The target is Beta-lactamase hcpC from Neisseriaceae: MTEQTEQDLGLIAYQQGDYETAFAEWHKLALNDNPQACHNIAMLYEMGQGVEQDLELAKHWCEQAIKLGLVEAQHHLGYLLLESDPIAALECWQKAAEAGLAQAQYDLGGQYAAGDIIPQDNDTAADWYEEAAMQGHTEAQFHLGVLYANAEQYANARHWWLQAAEQGHELAQFNLQRMKEMGL

The starting design is a minibinder of 93 residues: MTPEEVKKVVTKFVKKLKNLASEFKPKLVEDFHVSDYRDMLTILVAIRNKKTGKIVKLKFIKNVADLTPEDLEEMLDEFLEELREAAEELAKQ

In silico complex, binder last:
């Protein structure tokens, strides 16, 4: 029993565009405390797929997934709140970032670098970007390099852009070439 | 749009942003952030006047699932024009 391979019938239906079946399959799993199914149901409500769009239910199902330990749902709830309650959105991203989710660390760093909710703080932005960058998050590596270059710390910028470029990041490759042309 | 298509259009935008920024150097410095999460594209831009310390912040947030690359590029070109107007006003201060 515990070693059986199970198909995610909700995912299969979802990939076929059969959103009503996807909802039914995931709803059964969500009622049995499956955190990923809770999060998938939240997505269906967010997008109005197979159900009428309902952002309050989307938030509710994200909160259920969070209670069941899914850190990705904490980060997703932040996105659901961003327009209506940006302070609460930042609190969600803070919790996900402290739990080690690289995407949340990246997004939180972005709010400190260029967001309109809190005063700009490039030192804090760099700290959060670095946490994500150390986990291999390519966009965090690129943007950390931008912060360093804007501070004229070119050796640090080159360090992070080389890592992003190694992962195929086109703008990091472009910026490294420009630095070389400028003798930096 | 696929993530690859979004990335391609956003890369063009960032290059245009850097070109715009060069028109105002050394007076203005821009910081920006780009995220594409579950078809929600978020671009945050902060432009700072180095002399006065004044900052203008603009954001672009759009669900890109049902857009064509051409639609997104047009919207980002409009956003770039907003950034230009903000930069011109900030540079006067």
């Amino acid at each position: 029993m515990t070693e059986q391979t199970e198909q995610d019938l909700g995912l299969i239906a979802y990939q076929q565009g059969d959103y009503e079946t996807a909802f039914a399959e995931w709803h059964k799993l969500a009622l049995n405390d499956n955190p990923q199914a809770c999060h998938n149901i939240a997505m269906l409500y967010e997008m109005g797929q197979g159900v009428e769009q309902d952002l309050e239910l989307a938030k509710h199902w994200c909160e259920q997934a969070i209670k069941l330990g899914l850190v990705e749902a904490q980060h997703h709830l932040g996105y659901l709140l961003l327009e209506s309650d940006p302070i609460a959105a930042l609190e969600c991203w803070q919790k996900a970032a402290e739990a080690g989710l690289a995407q949340a660390q990246y997004d939180l760093g972005g709010q400190y670098a260029a967001g309109d909710i809190i005063p700009q703080d490039n030192d804090t932005a760099a700290d959060w970007y670095e946490e994500a960058a150390m986990q291999g998050h390519t966009e965090a590596q690129f943007h950390l390099g931008v912060l360093y270059a804007n501070a004229e710390q070119y050796a640090n910028a080159r360090h992070w852009w080389l890592q992003a470029a190694e992962q195929g990041h086109e703008l990091a490759q472009f910026n490294l070439q420009r630095m070389k042309e400028m003798g930096l | 749009m696929t993530p690859e298509e979004v990335k391609k259009v956003v890369t063009k935008f960032v290059k245009k942003l850097k070109n715009l920024a060069s028109e105002f150097k050394p007076k203005l410095v821009e910081d920006f952030h780009v995220s594409d999460y579950r078809d929600m594209l978020t671009i945050l831009v902060a432009i700072r006047n180095k002399k006065t310390g004044k900052i203008v912040k603009l954001k672009f947030i759009k669900n890109v699932a049902d857009l064509t690359p051409e639609d997104l590029e047009e919207m980002l070109d409009e956003f770039l024009e907003e950034l230009r107007e903000a930069a011109e006003e900030l540079a006067k201060q």

The site spans several target helices and a loop running through A114 to Q120. The binder's first strand lies across the helices, its second and third strands face the loop, and its first helix rests against target L171. All structures and binding effects here are predictions, as none of these binders has been made or assayed.

Each step compares one binder substitution with the parent sequence, the best design so far.

## Step 1: A46S

Binder A46, in the second strand, sits against target A114. What does serine do here?

The predicted effect is strongly negative, and no reliable complex emerges. The added hydroxyl probably gives up water without finding a partner in this small nonpolar contact.

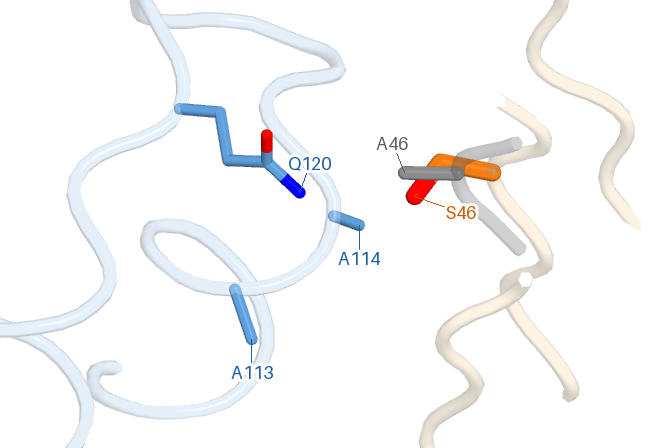
A46S near target A113, A114 and Q120, with the old side chain gray, the new one orange and target residues blue. Here and below, any dashes link polar atoms that lie close in one sampled model; the text counts only contacts that most of the models share.

## Step 2: K15Y

In the binder's first helix, K15 leans on target L171. How does tyrosine compare?

Predicted binding is greatly reduced, and the binder's position becomes uncertain. A rigid ring may not fit where lysine's flexible chain can bend around the leucine.

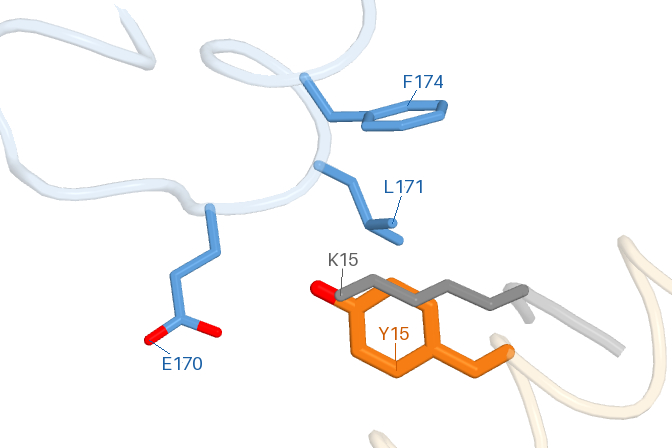
K15Y beside target E170, L171 and F174.

## Step 3: L44S

Binder L44, in the second strand, covers target A114. What follows from a change to serine?

It is predicted to be very harmful, leaving no dependable binding mode. Serine is likely too short and polar to replace leucine's hydrophobic contact.

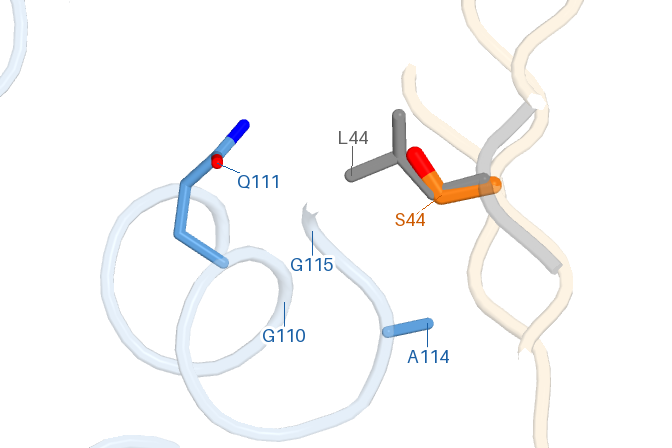
L44S overlaid on the parent's pose, with target G110, Q111, A114 and G115.

## Step 4: S35Y

From the binder's first strand, S35 hydrogen bonds to target Y79 and D107. What happens with tyrosine, which also has a hydroxyl?

Predicted binding falls sharply, and the complex is poorly defined. Tyrosine holds its hydroxyl much farther from the backbone, so it probably overshoots both partners while its ring crowds them.

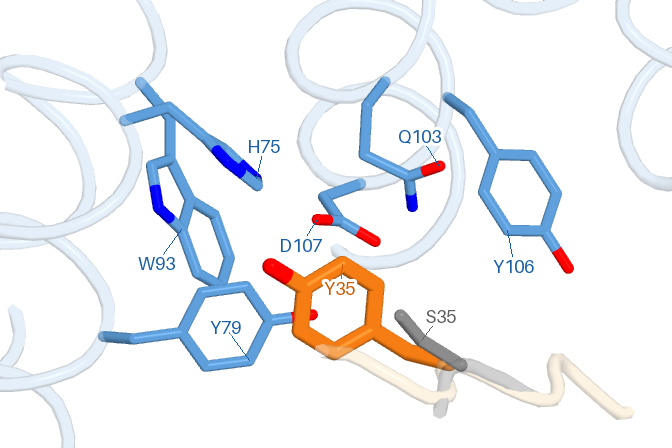
S35Y overlaid on the parent's pose, with target residues including Y79, Y106 and D107.

## Step 5: F32Y

Binder F32, in the first strand, nestles against target F142 and H143 and makes a backbone hydrogen bond with the latter. What is the effect of adding a hydroxyl to its ring?

The predicted effect is large and negative, with no trustworthy placement of the binder. The ring's tip may sit in a snug, nonpolar space that cannot accommodate a hydroxyl.

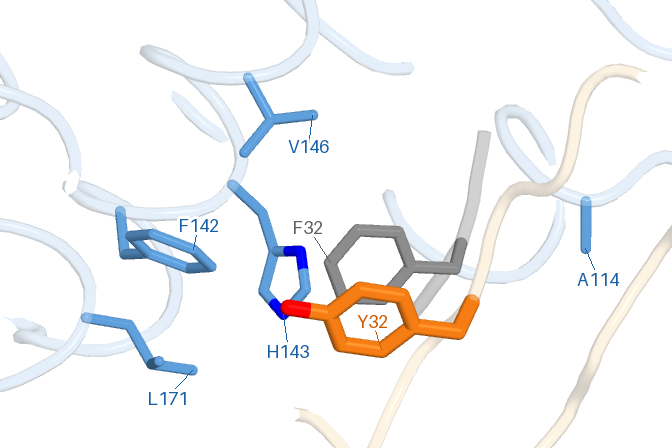
F32Y among target A114, F142, H143, V146 and L171.

## Step 6: K57E

In the binder's third strand, K57 hydrogen bonds to the backbone of target G115 and I118 and lies along G115 and D116. How does glutamate fare?

Predicted binding is much reduced, and no clear arrangement remains. The likely reason is that glutamate cannot donate hydrogen bonds to backbone carbonyls and also repels target D116.

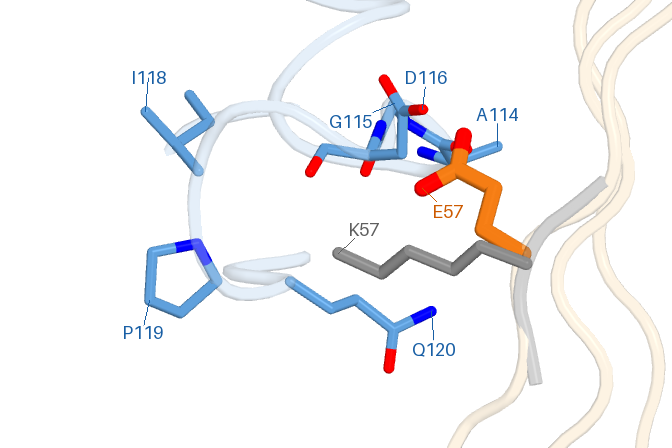
K57E overlaid on the parent's pose, with target residues including G115, D116 and I118.

## Step 7: R48Q

Binder R48, in the second strand, only grazes target Q120. What does glutamine change?

The substitution is predicted to be very harmful, and the binder cannot be placed reliably. So slight an original contact does not explain the loss.

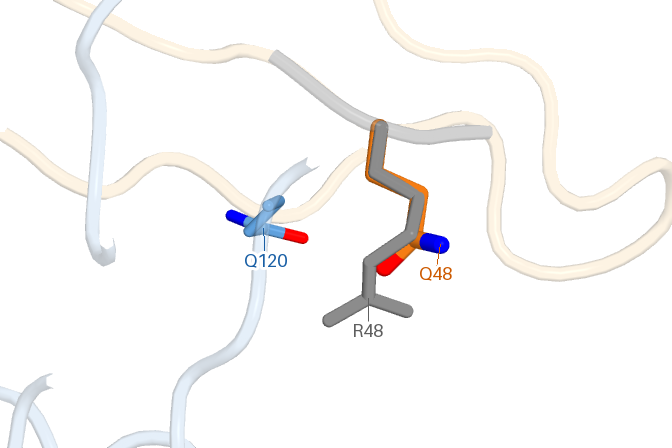
R48Q overlaid on the parent's pose, with target Q120.

## Step 8: K7Y

K7, in the binder's first helix, has no consistent contact with the target. What comes of putting tyrosine there?

Predicted binding drops steeply and the docking becomes uncertain, for reasons the contacts do not reveal. The starting design remains the parent sequence.

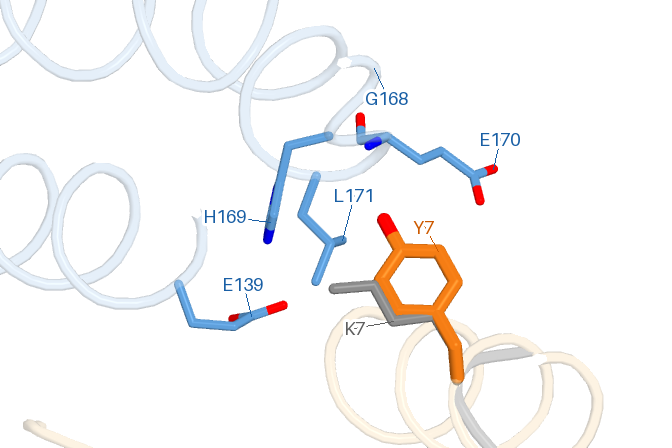
K7Y overlaid on the parent's pose, with target E139 and G168 through L171.

## Step 9: E30F

Binder E30, in the first strand, makes a backbone hydrogen bond with target N150. How does phenylalanine perform?

Predicted binding is improved, and E30F enters the parent sequence. Binder F30 keeps the same bond and adds no contact, so the cause is not evident at the interface. Phenylalanine may favor the strand conformation, or removing a negative charge may suit this acidic target.

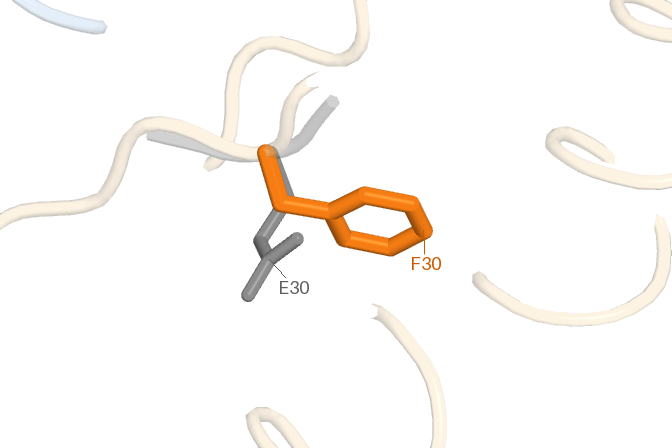
E30F, with no target residue near enough to draw.

## Step 10: K18L

K18, in the binder's first helix, makes no lasting target contact. What does leucine do in its place?

The predicted effect is positive, and the parent sequence now carries E30F+K18L. Binder L18 rests against target F174, while binder T11 gains contact with target E170 and binder S22 hydrogen bonds to target R178. Leucine suits both a helix and an aromatic neighbor, and probably seats this helix more closely.

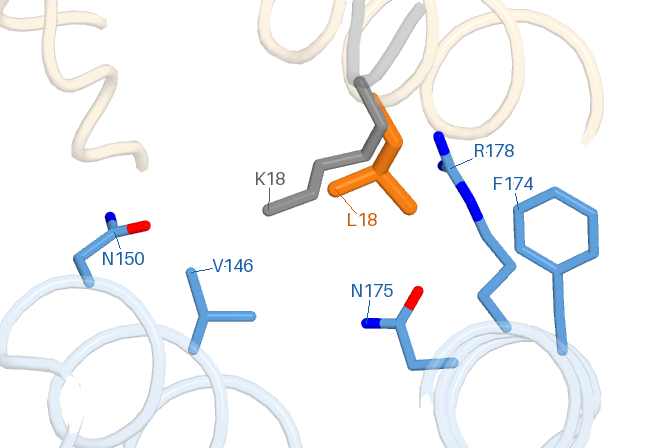
K18L with target V146, N150, F174, N175 and R178.

## Step 11: R38E

In the current parent sequence, loop residue R38 touches target M43, forms a salt bridge with target E46 and hydrogen bonds to target H76. What if its charge is reversed?

Predicted binding is severely reduced, with no well-defined complex. Glutamate presumably turns attraction to E46 into repulsion and lacks arginine's reach.

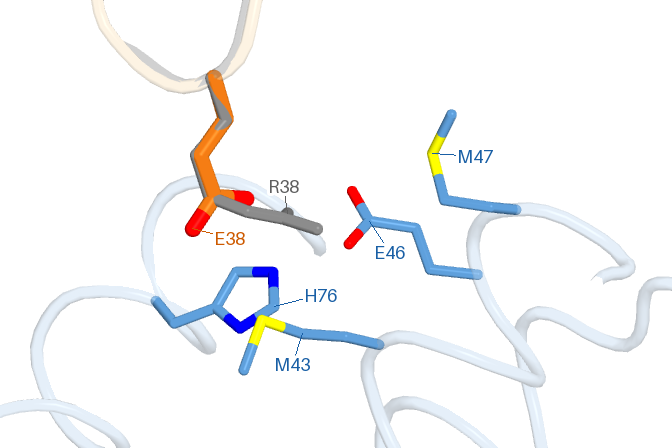
R38E overlaid on the parent's pose, with target M43, E46, M47 and H76.

## Step 12: L44N

Binder L44 still lies against target A114. How does asparagine, similar in size, behave there?

It is predicted to be very harmful. Binder N44 merely brushes target Q111, A114 and D116. Binder K57 loses its hydrogen bond to the backbone of target I118, though binder R38 gains packing against target H76. Together with L44S, this suggests that the position needs hydrophobic character.

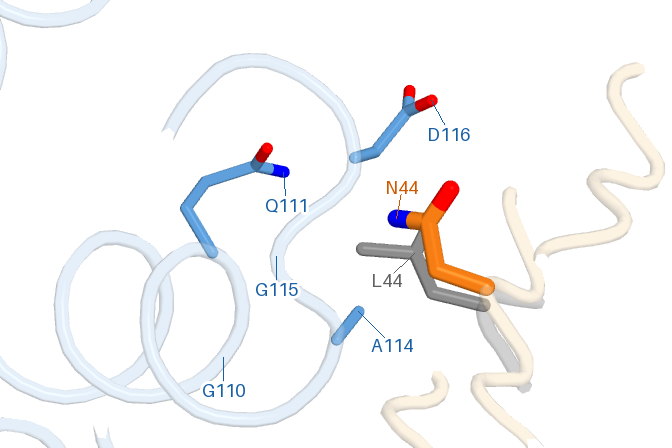
L44N with target G110, Q111, A114, G115 and D116.

## Step 13: I55L

Binder I55, in the third strand, contacts target Q120. What happens with its isomer, leucine?

Predicted binding is reduced. Binder L55 has no steady partner, and the salt bridges from binder K15 and R38 to target E170 and E46 disappear, as does the hydrogen bond from binder D31 to target N122. New interactions of binder V14, H33 and R38 with target F142, D107 and H76, respectively, do not compensate. Isoleucine's branch near the backbone may support both the strand and the Q120 contact.

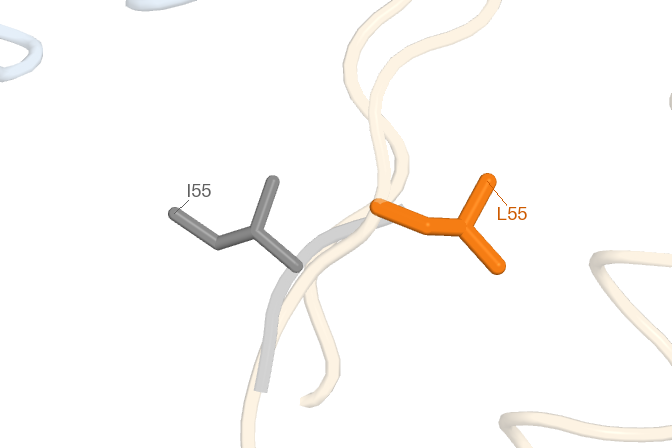
I55L with the parent overlaid on the new pose and no target residue near enough to draw.

## Step 14: Y37S

In the binder's first strand, Y37 sits among target H75, H76 and Y79. What is the result with serine?

The predicted effect is strongly negative, and the binder finds no convincing position. Serine probably cannot replace the broad surface that tyrosine offers these rings.

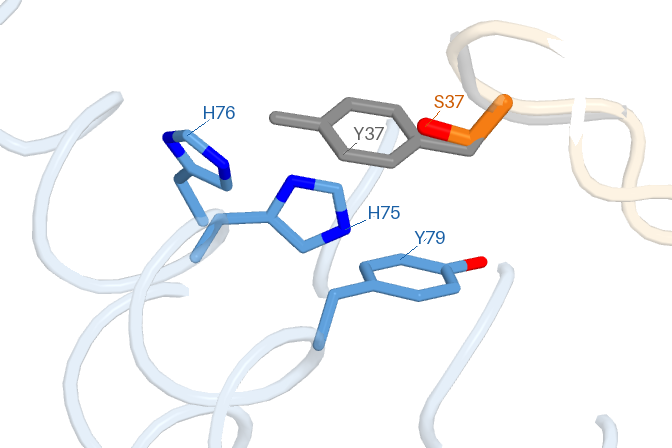
Y37S overlaid on the parent's pose, with target H75, H76 and Y79.

## Step 15: K59I

Binder K59, in the third strand, lies against target D116 and forms a salt bridge with it. How does isoleucine compare?

Predicted binding is greatly reduced. Binder I59 makes no stable contact, binder I55 leaves target Q120, and binder D31 and K57 lose hydrogen bonds to target N122 and the G115 backbone. Binder M40 and V56 do pick up target Y79 and D116. The charge pair likely helps hold the sheet against the target loop.

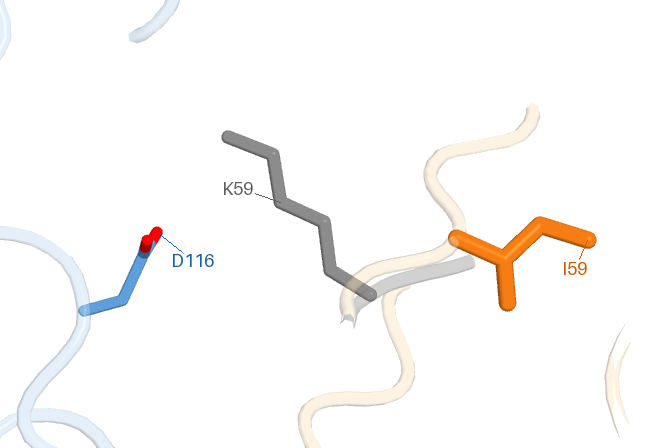
K59I beside target D116.

## Step 16: V34Q

Binder V34, in the first strand, makes a backbone hydrogen bond with target Y106. What does glutamine bring?

A large negative effect is predicted. Binder Q34 keeps that bond and adds others to target E139 and H143, but the binder shifts. Its S35, M40 and R48 gain contacts with target Q103, Y79 and A114, while its K15 and L18 leave target F174 and its S22 leaves target R178. Satisfying the glutamine seems to cost the helix its seating.

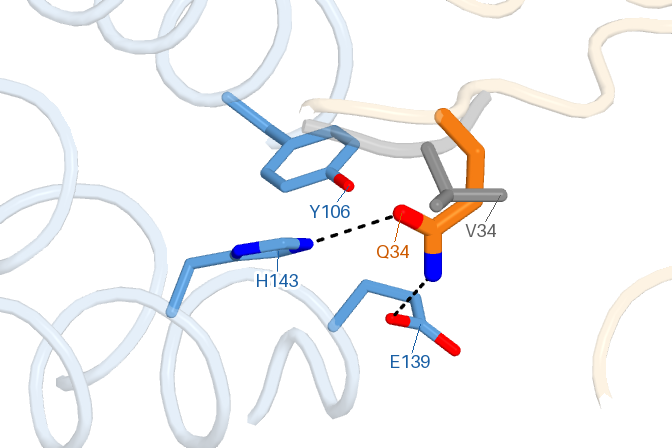
V34Q with target Y106, E139 and H143.

## Step 17: R48W

Binder R48 now lightly touches target Q120 and N122. What does tryptophan do here?

Predicted binding is essentially unchanged, and the parent sequence keeps arginine. Binder W48 has no persistent target contact, so the positive charge appears dispensable in this background. The contacts do not explain why glutamine, tried in an earlier parent sequence, fares so differently.

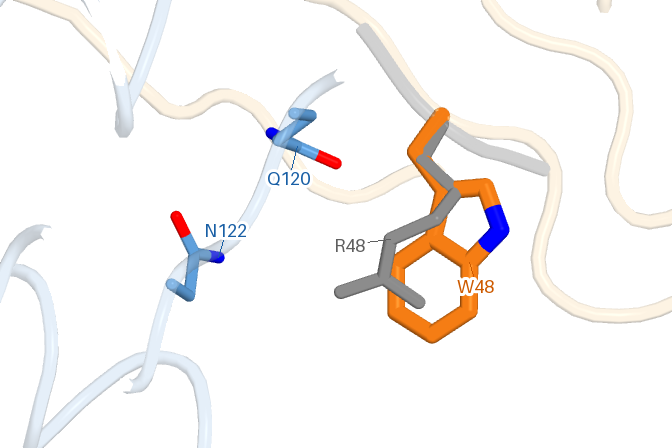
R48W near target Q120 and N122.

## The design and its interface

The best design carries E30F+K18L. Its predicted binding is greatly improved over the start, and its interface is modelled with confidence.

Its sequence is: MTPEEVKKVVTKFVKKLLNLASEFKPKLVFDFHVSDYRDMLTILVAIRNKKTGKIVKLKFIKNVADLTPEDLEEMLDEFLEELREAAEELAKQ

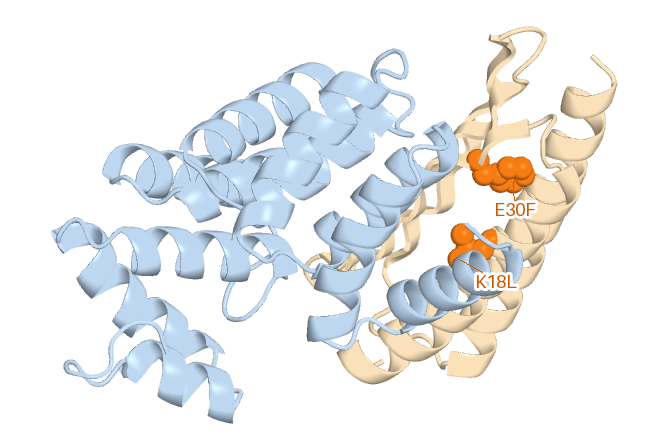
The whole complex, with the target pale blue, the binder pale orange and the side chains of E30F+K18L as orange spheres.

The predictions favor a first strand fitted closely across the target's helices. It needs phenylalanine at binder position 32 against target F142 and H143, a small hydrogen-bonding serine at 35, and a large ring at 37, followed by arginine at 38 facing target E46. Phenylalanine is preferred to glutamate at binder position 30, and valine to glutamine at 34. Binder D31 and H33 also supply hydrogen bonds, though neither is varied here.

At the target loop, the predictions favor nonpolar binder L44 and A46 over target A114, binder I55 beside target Q120, and lysines at binder positions 57 and 59 for the loop backbone and target D116. On the binder's first helix, they favor lysine at 15 near target E170 and L171, and leucine at 18 against target F174.

They argue against making nonpolar contacts polar, reversing charges that face acidic residues, enlarging the binder's S35, and adding hydrogen bonds that displace its helix. Binder positions 7 and 48 also call for care, since even a residue with little or no target contact can matter to predicted binding.